# Tuning a nanobody against a Bacteroidota DUF721 protein

The target, a DUF721 domain-containing protein: MGKGNEYTLKEAIEAMLHAYKLDGKLSEVKLIGTWEKVMGPAIQKYTRKIFIRNRVLYVELASAVLREELSYGKSKIVQSLNEECGGQIIDDIVLT

The starting nanobody: DVQLVESGGGLVQPGGSLRLSCAASGRTFSIKYMGWFRQAPGKAREFVVAISRGGSTKDAVSLEGRFTISRDNAKNTVYLQINSLRPEDTAVYYCASASFDLGGYRVIDESFDYWGQGTLVTVSS

Predicted complex (target, then binder):
Amino acid sequence: MGKGNEYTLKEAIEAMLHAYKLDGKLSEVKLIGTWEKVMGPAIQKYTRKIFIRNRVLYVELASAVLREELSYGKSKIVQSLNEECGGQIIDDIVLT
Amino acid sequence: DVQLVESGGGLVQPGGSLRLSCAASGRTFSIKYMGWFRQAPGKAREFVVAISRGGSTKDAVSLEGRFTISRDNAKNTVYLQINSLRPEDTAVYYCASASFDLGGYRVIDESFDYWGQGTLVTVSS
Repeated sequence: MGKGNEYTLKEAIEAMLHAYKLDGKLSEVKLIGTWEKVMGPAIQKYTRKIFIRNRVLYVELASAVLREELSYGKSKIVQSLNEECGGQIIDDIVLT
Repeated sequence: DVQLVESGGGLVQPGGSLRLSCAASGRTFSIKYMGWFRQAPGKAREFVVAISRGGSTKDAVSLEGRFTISRDNAKNTVYLQINSLRPEDTAVYYCASASFDLGGYRVIDESFDYWGQGTLVTVSS
């Protein structure tokens, strides 16, 4: 059984860190899954790549006209996505 | 999915008026905006007017208010009133719907999810 108290505390800390990382990843997956609901099927069809890094949502769009138009209201998009997920998952969006 | 069916097109004389209807069915609770586009022969499709579920409207600047949109939310139907018709208004008129909130954005085709088959309006010269 070894160092029960010391080893158990380290195991508990590692388990909490894993749970925290998993909760963060699940929230990111949920937000990405919300993209079509907020933006609609048409904009989803123009979406080539979507991912989150460092609380920023990166979205590659296949239409230059759409990319330019959405860039004028990025804060509204961020707000809508976070509200739909029930949290503050992202702080900004980058349209490429 | 949403299905859109236009009606009310036809032949009218210059100076006349016409009212188009567009009935939405299917998953209509997702619709944030409904609107009208038109395409004249040999020309690109152009935006005419749109209305939000709450009644806010967006109009194409070039049409100078001759086109008025209204909405009956209970019937999931929008209407396009076209007044002072001119020969250059001859076009196929398309109804379209968007789940994306167009508030604060210009209207572009890429934002509209579903489209009707169109209804032809012909203004005799």

The site is mostly helical, joining the target's Lys37–Tyr46 and Ser63–Ile77 stretches. It offers hydrophobic side chains such as Met39, Ile43, Leu66 and Leu70, alongside charged Glu69 and Lys76. The nanobody meets it through CDR3, with residues numbered sequentially rather than by an antibody scheme.

All structures and binding outcomes here are computed, with no experiment behind them. Each design is built on and compared with the baseline, the best sequence up to that point.

## CDR3 along the target's Glu69–Ile77 helix

Is Y105F + D109E + S111L predicted to be a poorer binder than the starting nanobody?

Result: No, it is a better one in the model, and becomes the baseline. The binder's Tyr105 hydrogen-bonds to the backbone of target Gly73. Phe105 gives that up but keeps the contacts with target Glu69, Leu70 and Gly73, adding Lys76 and Ile77. Binder Leu111 settles against target Ile43, which serine only grazes. Binder Glu109 makes no lasting contact, and Glu110 loses its hydrogen bond to target Ser63. Extra hydrophobic packing plausibly helps, though no swap is isolated.

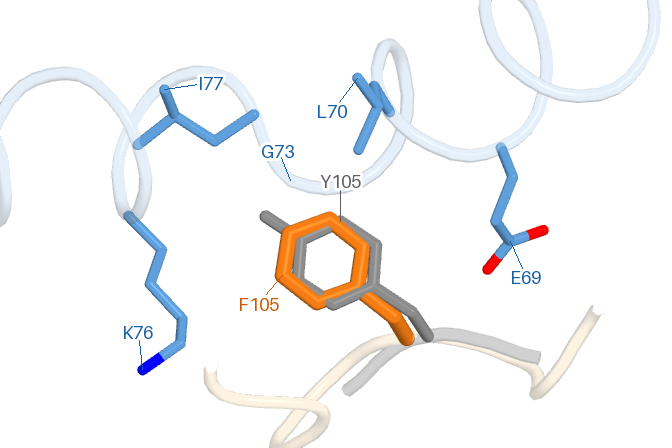
Y105F beside target Glu69, Leu70, Gly73, Lys76 and Ile77, with the old side chain gray, the new orange and the target blue. In every panel, a dashed line is a polar contact in that particular model; the discussion ignores those that don't recur across predictions.

What happens to predicted binding with D101W + R106A?

Result: It gets much weaker. Binder Trp101 still leans on target Lys76 but cannot replace aspartate's salt bridge. Binder Ala106 keeps a backbone hydrogen bond to target Glu69 while losing arginine's packing there. Weakening both charged contacts together may explain the drop.

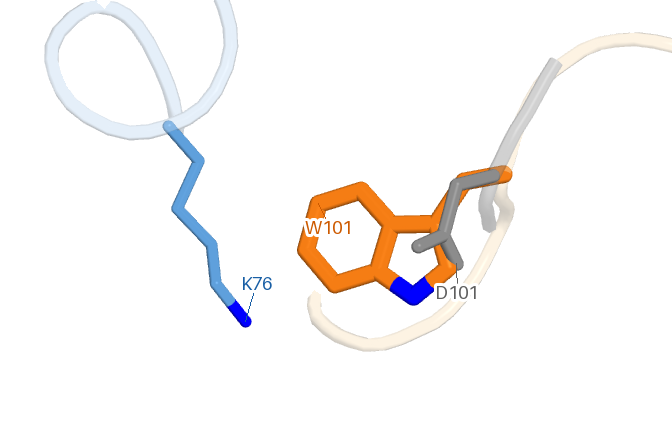
D101W next to target Lys76.

Is S99Y + D101Y a neutral change for modelled binding?

Result: No, it is detrimental. Binder Tyr99 covers target Gly40 and Pro41, which serine only brushes. However, binder Tyr101 and Phe105 both lose touch with target Lys76, and the new packing apparently does not compensate.

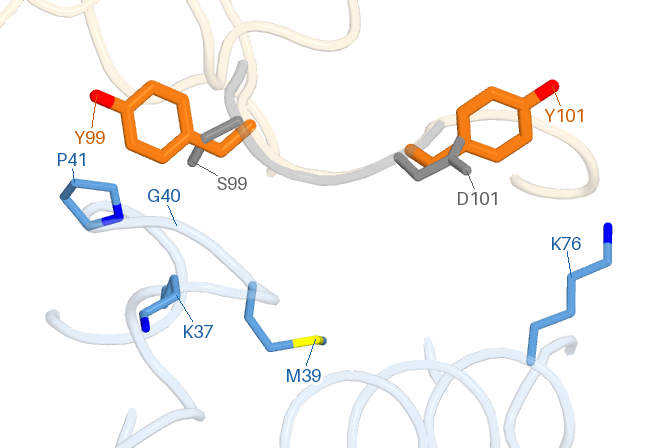
S99Y + D101Y with target Gly40, Pro41 and Lys76.

Could D101N + F105Y + R106N cost the binder some of its predicted grip?

Result: No, the modelled grip stays about the same, and the baseline stands. Binder Asn101 lets go of target Lys76, while Tyr105 returns to its original contacts. Binder Asn106 adds a side-chain hydrogen bond to target Glu69, which may offset the losses. The Lys76 salt bridge therefore looks dispensable in some combinations.

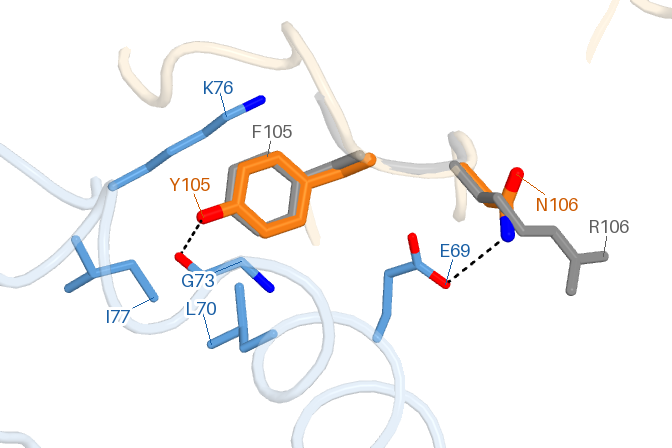
F105Y + R106N along target Glu69, Leu70, Gly73, Lys76 and Ile77.

## The patch around target Met39

What is the predicted consequence of F100L + G104N?

Result: Greatly reduced binding. The binder's Phe100 spans target Met39, Ile43 and Leu70, whereas Leu100 reaches only Met39. Binder Phe105 also loses target Lys76, and Leu111 loses target Ile43. Binder Asn104 makes no stable contact, but replacing a flexible glycine could disturb the loop, so either swap might be responsible.

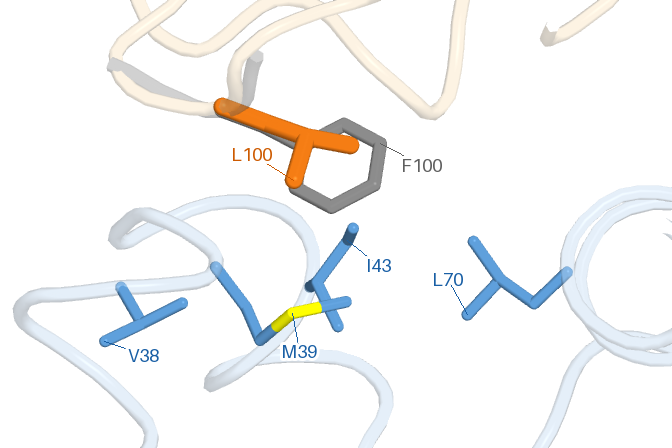
F100L among target Val38, Met39, Ile43 and Leu70.

Could G54D + F100N give a tighter predicted hold?

Result: No, a far looser one in the model. Binder Asn100 trades the ring's packing for a hydrogen bond to the backbone of target Met39, and the binder's Phe105 and Leu111 lose the same contacts again. A small polar group probably suits this greasy patch poorly. Position 54, in the binder's CDR2, stays clear of the target.

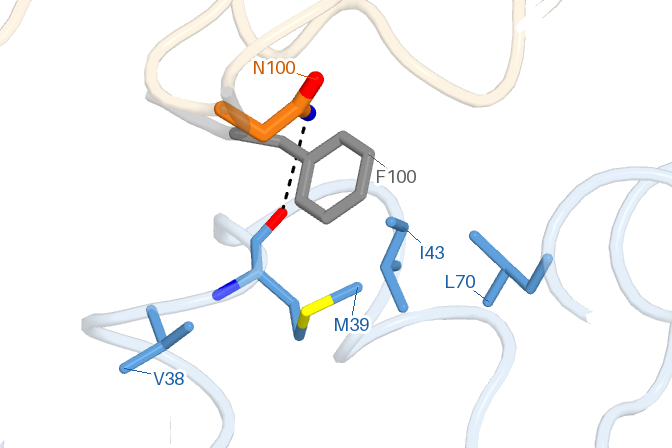
F100N among target Val38, Met39, Ile43 and Leu70.

## Late CDR3, between target Val65 and Pro41

Is I108Y + D113I expected to bind more poorly than the baseline?

Result: Yes, far more poorly by prediction. In the baseline, binder Ile108 rests on target Val65, Leu66 and Glu69. Binder Asp113 sits against target Gly40 and Pro41 and hydrogen-bonds to the backbone of Ala42, a bond an isoleucine side chain cannot make. The variant has no reliable placement, so its contacts cannot be read.

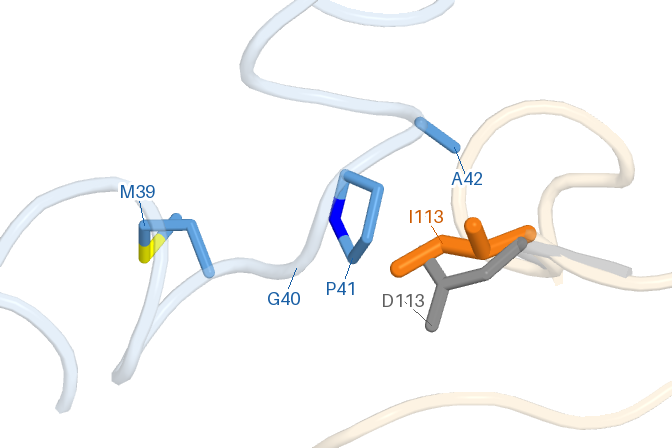
D113I near target Met39, Gly40, Pro41 and Ala42, with the variant laid onto the earlier pose.

How does computed binding respond to E110Y + D113E?

Result: It weakens sharply, again without a trustworthy pose. The binder's Glu110 normally lies against target Tyr46 and Leu66. Tyrosine may crowd that spot, or glutamate at 113 may be too long for aspartate's hydrogen bond despite sharing its charge.

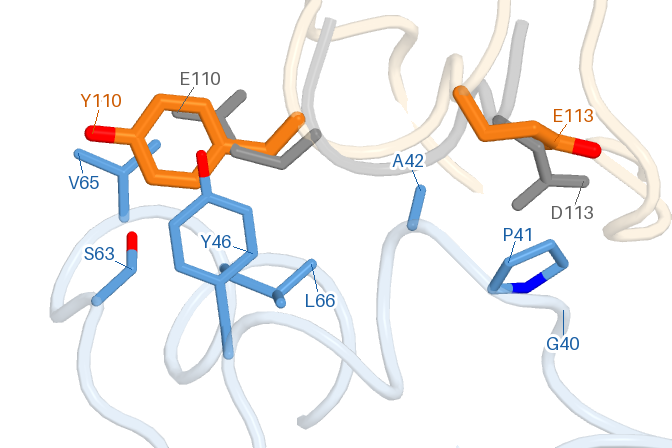
E110Y + D113E with target Gly40, Pro41, Ala42, Tyr46 and Leu66.

Is R106N + I108V + D113V predicted to be neutral?

Result: No, it is strongly detrimental, and the pose shifts. Binder Asn106 hydrogen-bonds to target Glu69, but the shorter Val108 loses its footing. Binder Val113 touches target Met39 and Gly40 without bonding to Ala42, and Phe100 slips off target Ile43 and Leu70. New salt bridges, from binder Arg27 and Lys32 to target Glu84 and Glu83, do not rescue the design.

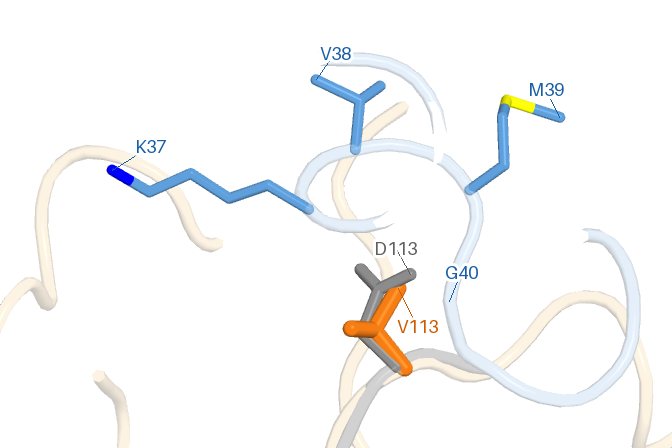
D113V by target Lys37, Val38, Met39 and Gly40, with the old binder laid onto the new pose.

Could S99Y + D101A + D113L loosen the modelled grip?

Result: Yes, it is predicted to loosen greatly. Binder Tyr99 and Leu113 both meet target Pro41, and Glu110 regains target Ser63. Yet the hydrogen bond to target Ala42 and the salt bridge to target Lys76 both vanish. Nonpolar contact seems a poor exchange for these polar links.

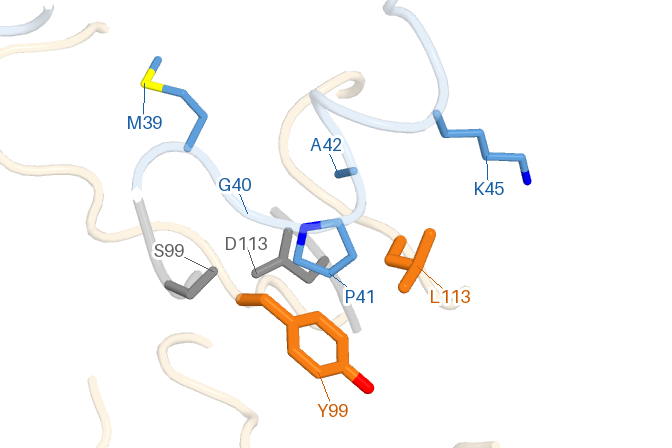
D113L + S99Y around target Gly40, Pro41 and Ala42.

What does I108H + E110I mean for predicted binding?

Result: Binding is enhanced in the model, making this the baseline. Binder Ile110 keeps target Tyr46 and Leu66 and adds Val65, a nonpolar surface that plausibly prefers isoleucine to a charged glutamate. Binder His108 retains target Val65 and Glu69 but drops Leu66. Binder Arg106 loses its backbone bond to target Glu69, yet forms a salt bridge there and gains target Tyr72.

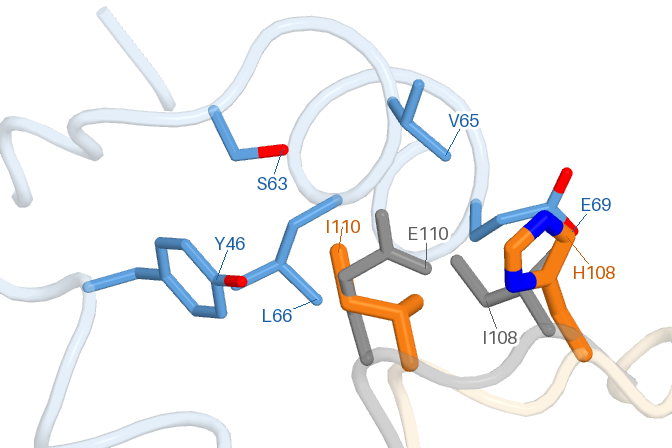
E110I + I108H with target Tyr46, Val65, Leu66 and Glu69.

## The rims at target Tyr72, Lys76 and Pro41

Could R106K + Y114N tighten the predicted hold?

Result: No, the modelled hold is much looser. Despite its positive charge, binder Lys106 hardly reaches target Glu69 and loses Tyr72, perhaps because it lacks arginine's broad, flat tip. Binder Asn114 also gives up tyrosine's contact with target Pro41, so both rims suffer.

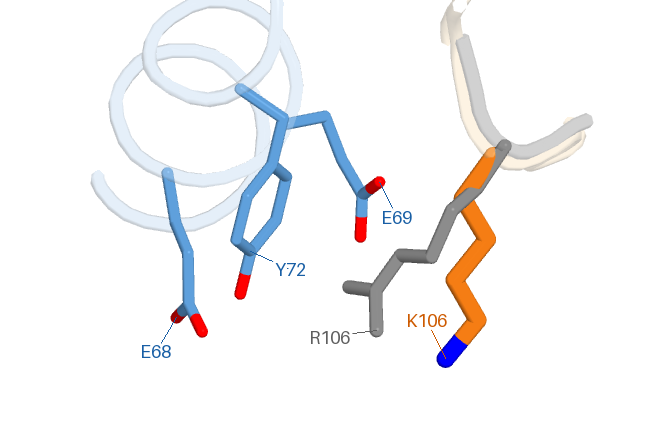
R106K facing target Glu68, Glu69 and Tyr72.

Is G104D + D113N a poorer binder in the model?

Result: Yes, its predicted binding is far poorer. Binder Asn113 bonds to the backbone of target Lys37 and Val38, leaving aspartate's place at Gly40–Ala42. Binder Asp104 only skims target Tyr72, while Arg106 loses that residue and Ile110 loses target Val65. Either the misplaced anchor or the lost glycine could be to blame.

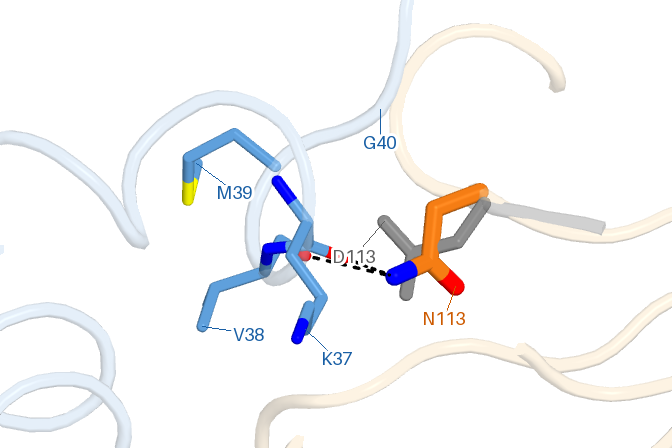
D113N by target Lys37, Val38, Met39 and Gly40, with the old binder laid onto the new pose.

What happens to computed binding if we go with G103H + F112Y?

Result: It is roughly unchanged, so the baseline stays. Binder His103 gains a backbone hydrogen bond to target Lys76, and Tyr112, like phenylalanine, just grazes target Ala42. Binder Phe100 trades target Ile43 and Leu70 for Val38, Lys76 and Ser80. Gains and losses appear to cancel.

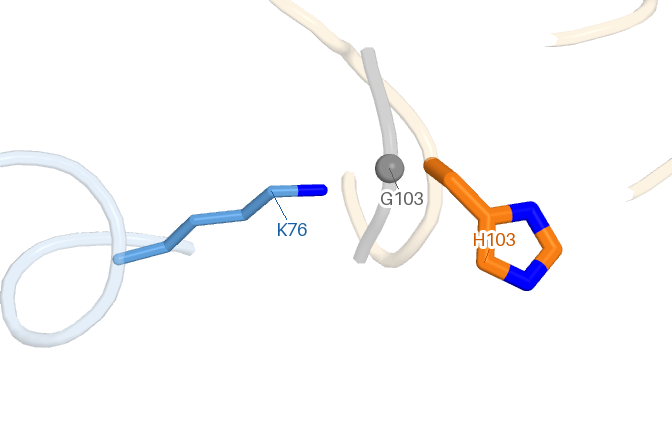
G103H next to target Lys76.

Is S99G + R106L neutral as far as predicted binding goes?

Result: No, it is very detrimental. Binder Leu106 keeps target Tyr72 but cannot form the salt bridge to Glu69, and Gly99 barely meets the target. Binder Phe100 moves as in the previous design, where the move is tolerated, so the missing polar contact is a likelier cause.

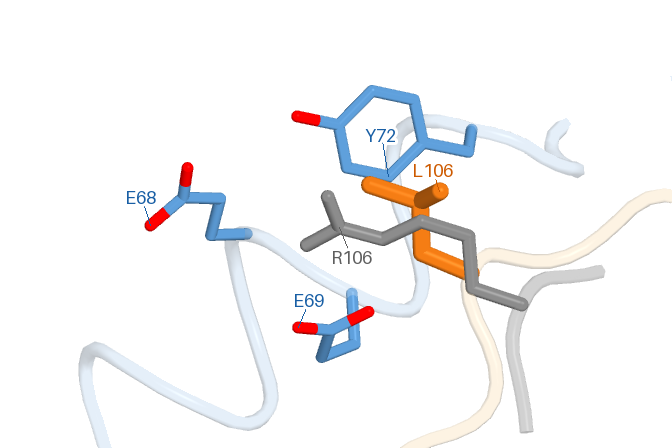
R106L facing target Glu68, Glu69 and Tyr72.

## Back to target Met39 and Leu70

Could S99A + F100L cost some of the modelled grip?

Result: No, the predicted grip tightens, and this becomes the baseline. Binder Ala99 lightly brushes target Lys37–Gly40, and Leu100 again reaches only target Met39. Binder Asp101 regains packing on target Lys76, while His108 loses target Val65. These contacts do not explain the gain. F100L fares badly earlier, with G104N on an older baseline, so context evidently matters.

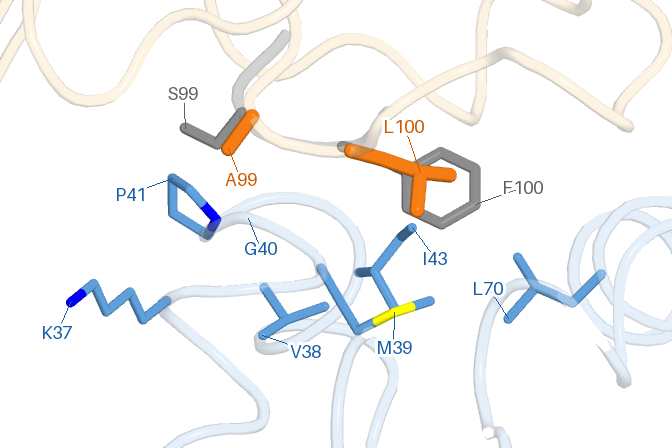
F100L + S99A with target Lys37–Pro41, Ile43 and Leu70.

What is the computed effect of G103L + F105H?

Result: Binding is predicted to be reduced. Binder His105 keeps target Leu70, Gly73 and Ile77 but loses Lys76, and Leu103 finds no lasting partner. A smaller, more polar ring may cover this surface less well, though the lost glycine could also contribute.

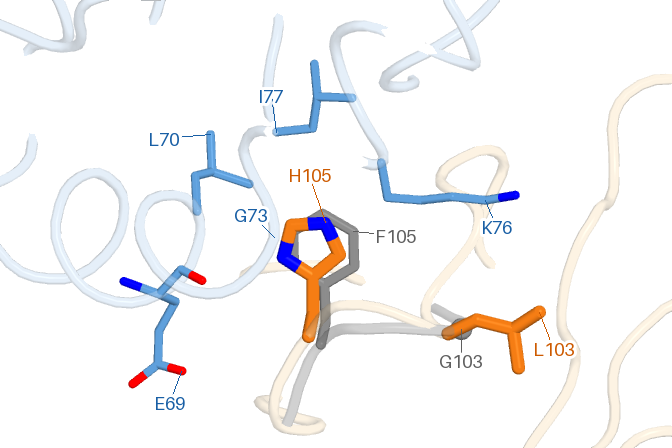
F105H + G103L along target Leu70, Gly73, Lys76 and Ile77.

## What this target wants

The best design carries S99A + F100L + Y105F + I108H + D109E + E110I + S111L. It is predicted to bind far better than the start, with a confidently modelled interface.

Its sequence: DVQLVESGGGLVQPGGSLRLSCAASGRTFSIKYMGWFRQAPGKAREFVVAISRGGSTKDAVSLEGRFTISRDNAKNTVYLQINSLRPEDTAVYYCASAALDLGGFRVHEILFDYWGQGTLVTVSS

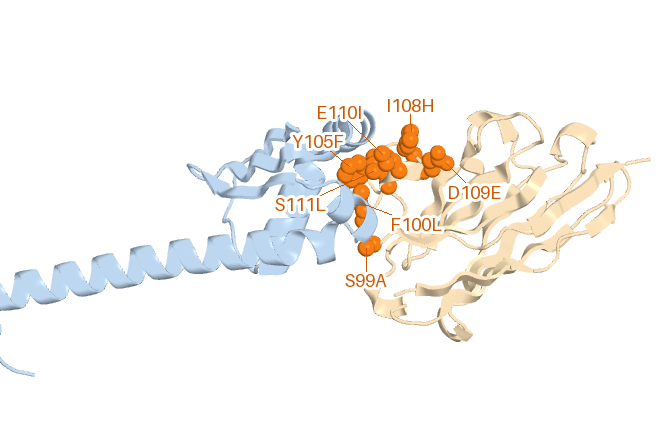
The final complex, target pale blue and binder pale orange, with changed side chains as orange spheres.

The predictions favor hydrophobic side chains on the target's nonpolar patches: binder Phe105 over Leu70–Ile77, Ile110 over Tyr46, Val65 and Leu66, and leucine or phenylalanine at 100 over Met39. Binder His108 and Tyr114 add packing against target Glu69 and Pro41, respectively.

They also favor well-placed polar anchors. Binder Arg106 ends up bridging target Glu68 and Glu69 and hydrogen-bonding to Tyr72. Binder Asp113 holds the backbone of target Ala42, while Asp101 pairs with target Lys76 and seems more negotiable.

Every design replacing binder Asp113 or Gly104 fares much worse in the models, as do those with alanine, leucine or lysine at 106 or asparagine at 100. Those are the swaps to avoid, bearing in mind that each is tested only alongside others.